Changing a Minibinder Against the Bacterial Ribonuclease P Protein

The target was the protein component of bacterial ribonuclease P.

Target sequence: MLPRGNRLTSKRDFERVKQKGTLFNKGSIGLSVYNRGDQKPTRVGIIVSLKVSKKAVDRNKIKRMIRESIRRKLDSFKKGYDIVFLTKTSIIDKDSKSVDGNIANLLERGGLVEK

Starting binder sequence: MSEEELLEKAAELKESPDLKDENAFDEDLEVAKLAAGNPELRELAREILENIAEKLEEEADEDSFFYSSKVDSALILLNAVEDYAEEAEEEEEQ

All structures and binding outcomes described here were calculated by a model, and none was measured.

The first mutant changed binder Glu50 to Gln, Glu54 to Pro, Asp63 to Gly and Ala80 to Gly. Its predicted binding was much weaker than that of the starting design, which remained the baseline. Glu50 and Glu54 had formed salt bridges with target Arg59 and Lys54, and Asp63, in a loop, had hydrogen-bonded to target Thr89. The mutant could not be placed reliably on the target. Besides removing these acids, it put proline and glycine into helices, which both tend to destabilize.

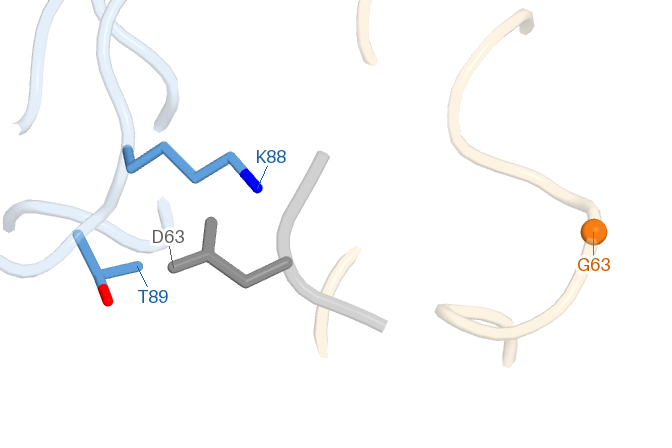
Asp63 to Gly, overlaid on the earlier pose, near target Lys88 and Thr89, with the old side chain gray, the new one orange and target residues blue. Here and below, any dashes link polar atoms that lie close in one sampled model; the text goes by what most predictions agree on, which may be fewer bonds.

Changing Phe65 to Thr and Glu90 to Gln was predicted to weaken binding, and left the binding mode uncertain. The Phe65 ring had reached from the loop to target Leu23, Asn25, Ile29, Gly30, Leu86, Thr87 and Lys88, whereas Glu90 had only grazed target Met1. Loss of the ring was the likelier cause, since threonine is too small to cover that largely nonpolar patch.

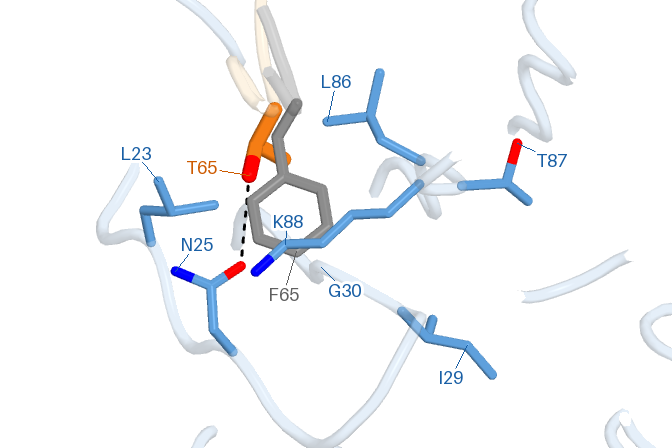
Phe65 to Thr, with target Leu23, Asn25, Ile29, Gly30 and Leu86 to Lys88.

A mutant combining Glu57 to Asp, Phe66 to Asn, Ser68 to Leu and Glu82 to Lys was strongly disfavored by the calculation. Glu57 had hydrogen-bonded to target Ser49 and the adjoining backbone, Phe66 had rested against target Lys18, Ser32 and Leu86, and Glu82 had paired with target Arg59 and Lys63. No dependable pose emerged. Both the lost ring and a lysine facing positive charges were plausible liabilities.

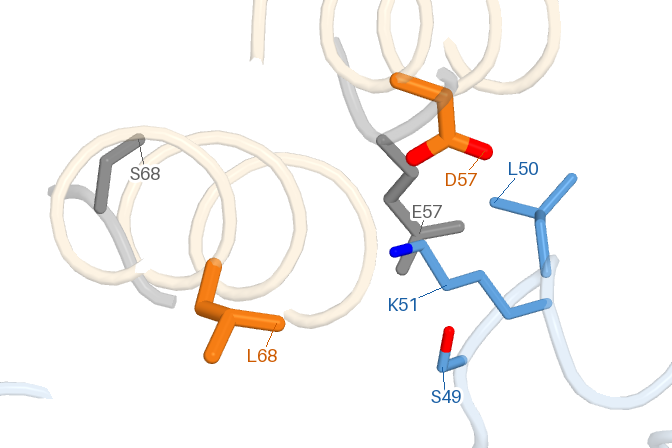
Glu57 to Asp and Ser68 to Leu, overlaid on the earlier pose, with target Ser49, Leu50 and Lys51.

Glu57 to Trp with Phe65 to Val was predicted to impair binding severely. The model found no convincing arrangement for the complex. Valine, though nonpolar, lacks the reach of the ring at position 65, and tryptophan may have been too bulky beside target Leu50 and Lys51.

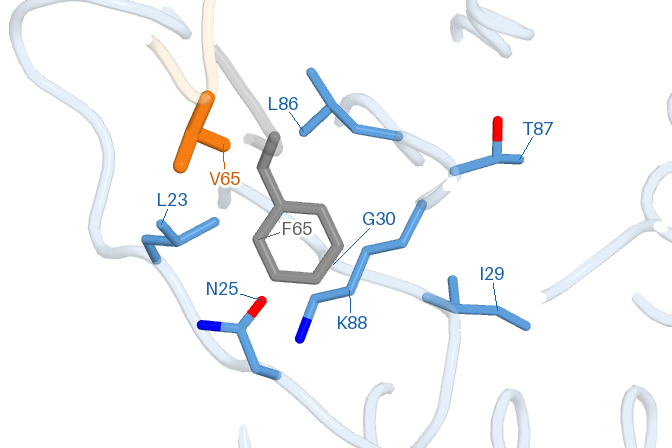
Phe65 to Val, with target Leu23, Asn25, Ile29, Gly30 and Leu86 to Lys88.

With Ser73 to Lys and Glu86 to Asn, predicted binding was weaker. In the binder's fourth helix, Ser73 had lain just within reach of target Lys11, and Glu86 had formed a salt bridge with target Arg67. The pose became uncertain, perhaps because both changes made the binder more positive opposite basic residues.

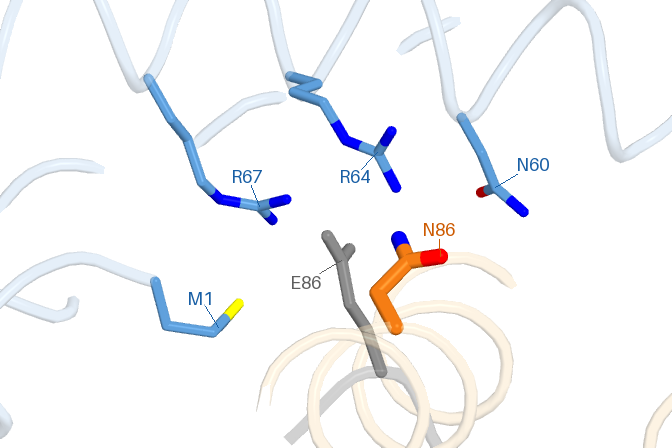
Glu86 to Asn, with target Met1, Asn60, Arg64 and Arg67.

The single change Ile76 to Thr was disfavored by the calculation. Ile76, in the same helix, had leaned against target Lys11 and Phe14, and without it the binder had no well-defined placement. Threonine is also branched but smaller and more polar, which suggested that the site needed nonpolar bulk.

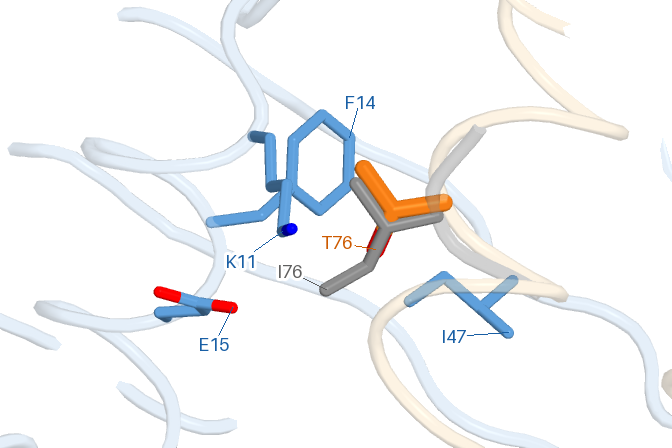
Ile76 to Thr, with target Lys11, Phe14, Glu15 and Ile47.

Leu34 to Glu, Glu57 to Ile, Ser73 to Gln and Ile76 to Phe were together predicted to strengthen binding, and this mutant became the baseline. Phe76 kept the contacts with target Lys11 and Phe14 and extended to Thr9, Ser10 and Ile47, while the longer Gln73 settled against target Lys11. Ile57 gave up the glutamate's hydrogen bonds but stayed against target Leu50 and Lys51, so those bonds were dispensable in this combination. Position 34 made no lasting target contact. Fuller packing at position 76 was a reasonable explanation, although that change was not tested alone.

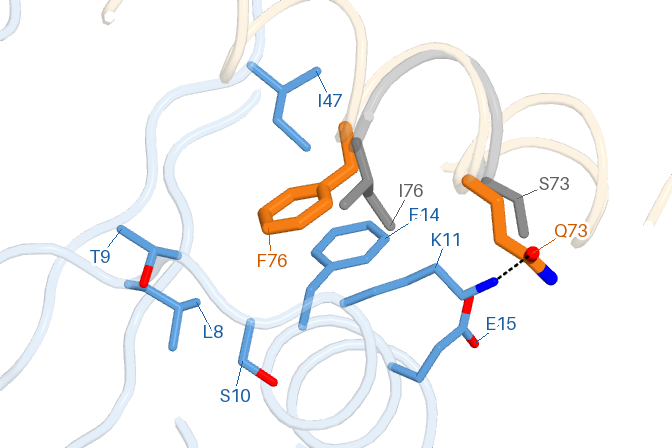
Ile76 to Phe and Ser73 to Gln, with target Leu8 to Lys11, Phe14, Glu15 and Ile47.

Asp83 to Ser left predicted binding essentially unchanged and was not kept. The aspartate had touched target Met1 and formed salt bridges with target Lys63 and Arg67, all of which serine scarcely reached. Neighboring binder acids may have compensated.

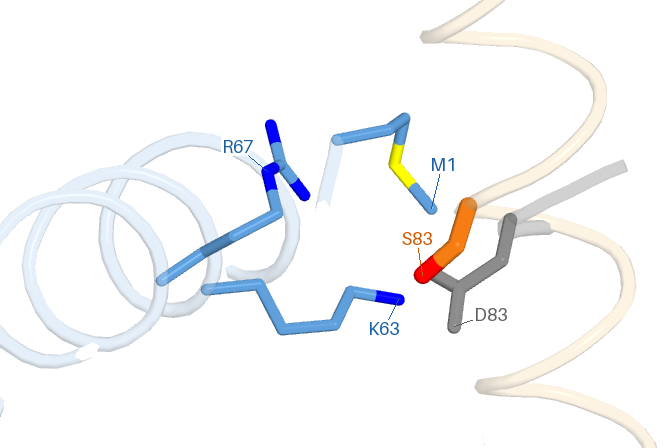
Asp83 to Ser, with target Met1, Lys63 and Arg67.

Ala60 to Ser was neither favored nor disfavored by the calculation, so the baseline stood. Both residues hydrogen-bonded to target Lys51 through their backbone, an interaction that needs no particular side chain.

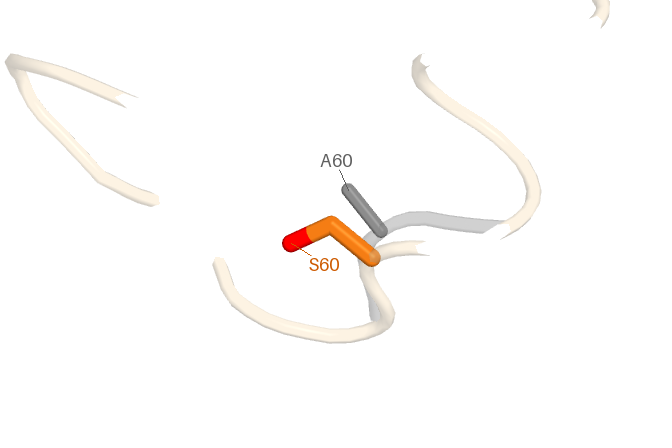
Ala60 to Ser, with no target residue close enough to be drawn.

Changing Ala10 to Leu and Leu29 to Asp also made little difference to predicted binding, and neither was retained. Position 10 had no persistent target contact, and position 29 merely traded a glancing contact with target Lys11 for one with Thr9.

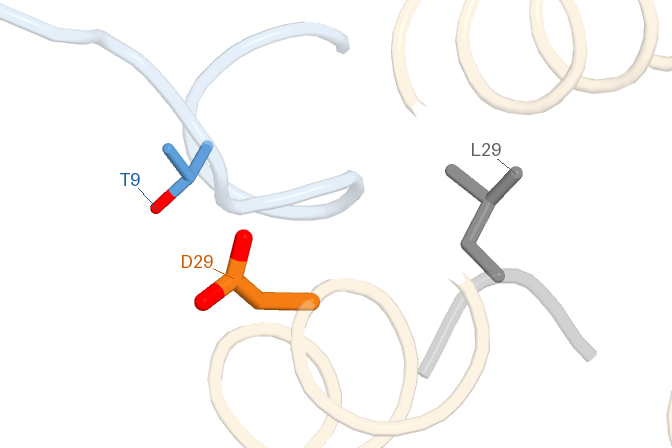
Leu29 to Asp, with the old binder overlaid on the new pose, near target Thr9.

For Ala60 to Thr, Glu62 to Arg, Asp72 to Glu and Glu86 to Lys, predicted binding was far weaker, with no trustworthy pose. Asp72 had lain against target Phe14 and paired with Lys18, while Glu86 had paired with target Arg64 and Arg67. The charge reversals at positions 86 and 62, the latter near target Lys51, probably brought repulsion, though the separate effects were unknown.

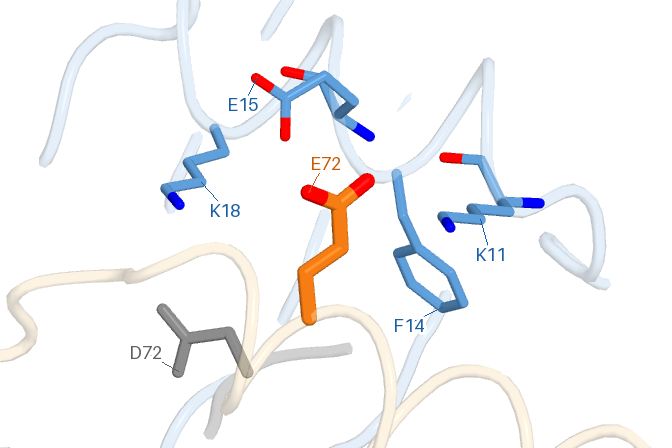
Asp72 to Glu, with target Lys11, Phe14, Glu15 and Lys18.

Glu54 to Asp with Asp61 to Gly was predicted to improve binding, and both changes entered the baseline. In the preceding baseline, Glu54 had touched target Leu50; the shorter Asp54 instead formed a salt bridge with target Lys54. Gly61 took over from Ala60 the backbone hydrogen bond to target Lys51, which Asp61 had only brushed. Glycine permits backbone angles that other residues resist and may have eased the loop into place, but either change could have supplied the gain.

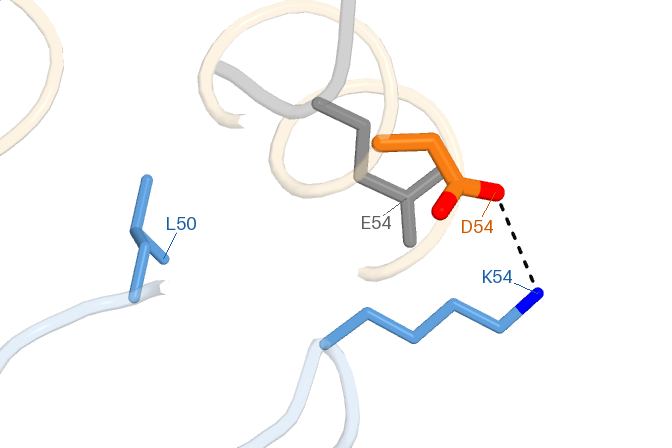
Glu54 to Asp, with target Leu50 and Lys54.

The loop changes Glu62 to Val and Tyr67 to Ile were heavily disfavored by the calculation, which gave no settled pose. Glu62 had been marginally in contact with target Lys51, and Tyr67 had hydrogen-bonded to target Lys18 through its backbone. These contacts explained little, although two residues branched close to the backbone might have distorted the loop.

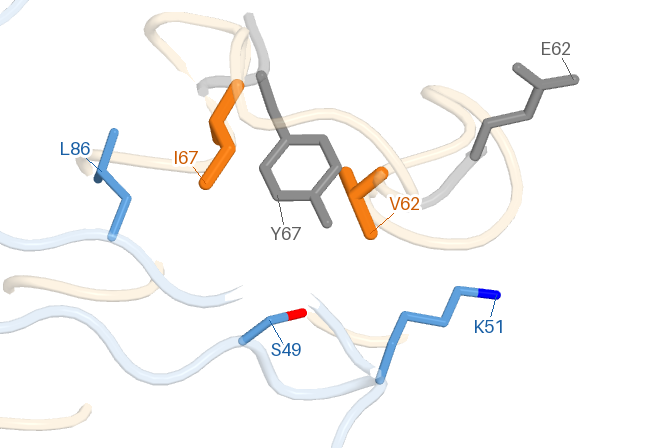
Tyr67 to Ile and Glu62 to Val, with target Ser49, Lys51 and Leu86.

Glu50 to Asp, Leu56 to Ile, Asp72 to Glu and Gln73 to Thr were jointly predicted to weaken binding greatly. Asp50 lost a faint contact with target Lys54 and Lys55, while Ile56 stayed against target Leu50. Glu72 lacked the salt bridge to target Lys18, and Thr73 hydrogen-bonded to that lysine instead of target Glu15. Binder Phe66 also lost contact with target Phe14, Lys18 and Ser32. Even these modest changes in side-chain length and shape seemed to unseat the neighboring ring.

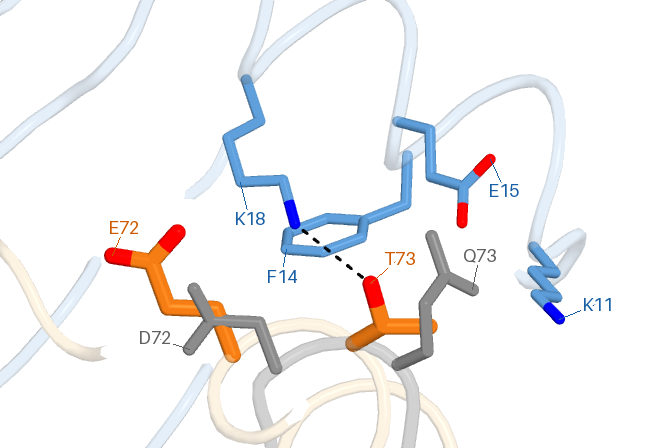
Gln73 to Thr and Asp72 to Glu, with target Lys11, Phe14, Glu15 and Lys18.

With Leu75 to Ile alone, predicted binding was stronger, and the change was carried into the baseline. Both side chains lay against target Leu50, and binder Glu86 gained a contact with target Met1. The different branching may have seated the fourth helix better, but the contacts offered no clear explanation.

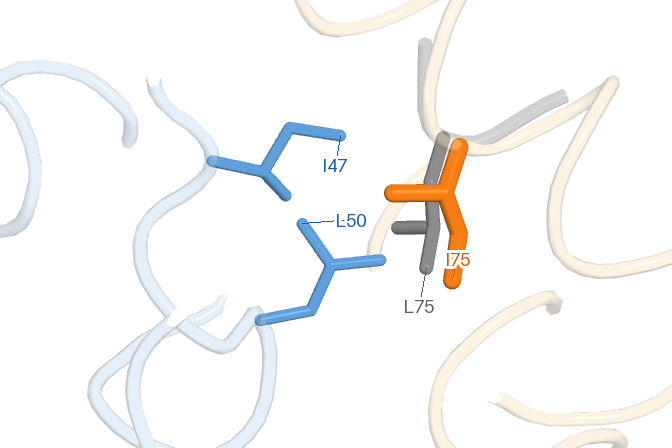
Leu75 to Ile, with target Ile47 and Leu50.

A mutant with Ala10 to Leu, Gly61 to Glu, Asp72 to Asn and Phe76 to Tyr was predicted to impair binding sharply. It could not be positioned with any certainty. It gave up the flexible glycine beside target Lys51, removed the charge paired with target Lys18, and added a hydroxyl to the ring contacting target Thr9, Ser10, Lys11 and Phe14. Any of these might have contributed.

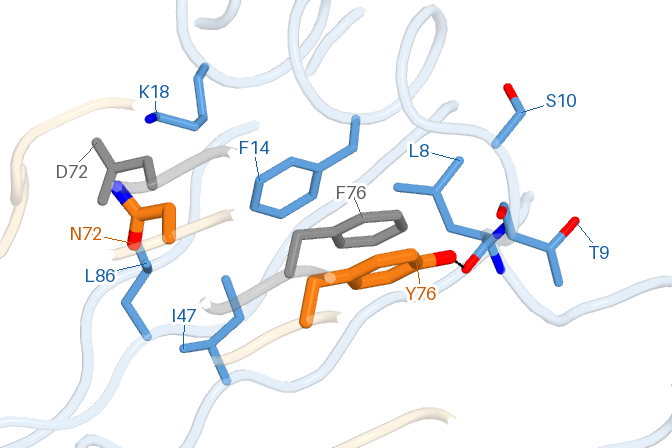
Phe76 to Tyr and Asp72 to Asn, with target Leu8 to Ser10, Phe14, Lys18, Ile47 and Leu86.

Leu29 to Asp with Ala60 to Ser gave much weaker predicted binding, although each had appeared in a neutral mutant of an earlier baseline. Ser60 made no stable target contact, but Asp29 gained a salt bridge with target Arg4. Binder Asp26 switched from target Lys11 to Thr9, and binder Glu50 and Asp54 lost their packing against target Lys55 and Lys54. The new salt bridge apparently came with a shift that cost more elsewhere.

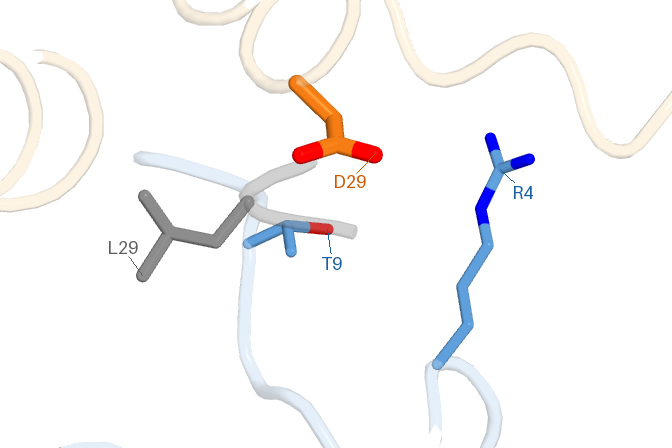
Leu29 to Asp, with the old binder overlaid on the new pose, near target Arg4 and Thr9.

Ile52 to Ala was strongly disfavored by the calculation. Neither residue in this third-helix position held a contact with the target, yet binder Ala53, Gln73 and Ile75 lost their packing against target Lys54, Glu15 and Leu50, respectively. Ile52 probably supported the binder's own fold and so held other residues in place.

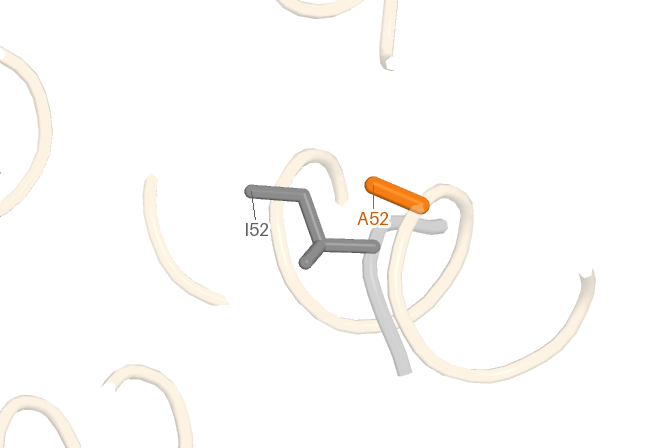
Ile52 to Ala, with no target residue close enough to be drawn.

The best design was therefore the baseline carrying Leu34 to Glu, Glu54 to Asp, Glu57 to Ile, Asp61 to Gly, Ser73 to Gln, Leu75 to Ile and Ile76 to Phe. Its predicted binding was far stronger than at the start, and its interface was modelled with confidence.

Final binder sequence: MSEEELLEKAAELKESPDLKDENAFDEDLEVAKEAAGNPELRELAREILENIADKLIEEAGEDSFFYSSKVDQAIFLLNAVEDYAEEAEEEEEQ

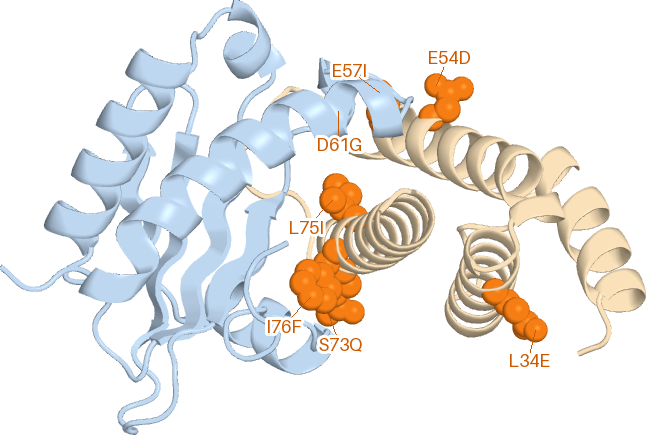
The final complex, with the target pale blue, the binder pale orange and side chains that differ from the start as orange spheres.

For this target, the predictions favored nonpolar contacts flanked by acids. Binder Phe65 covered the target strands around Ile29 and Leu86, Phe66 and Phe76 both met target Phe14, and Leu56, Ile57, Ile75 and Leu78 gathered around target Leu50. Among the acids, Asp72 paired with target Lys18, Glu82 with Arg59, and Glu86 with Arg64 and Arg67, although the salt bridges of Asp83 were expendable. The favored design also had a short acid at position 54, glycine at 61, Asp63 hydrogen-bonded to target Thr89, and Gln73 reaching target Glu15.

The predictions argued against small or polar replacements at binder positions 65, 66 and 76, added positive charge opposite the target's lysines and arginines, and trimming an apparent support such as Ile52. The evidence was firmest at positions 52, 75 and 76, where single changes altered the outcome; the other preferences were inferred from contacts and combined changes.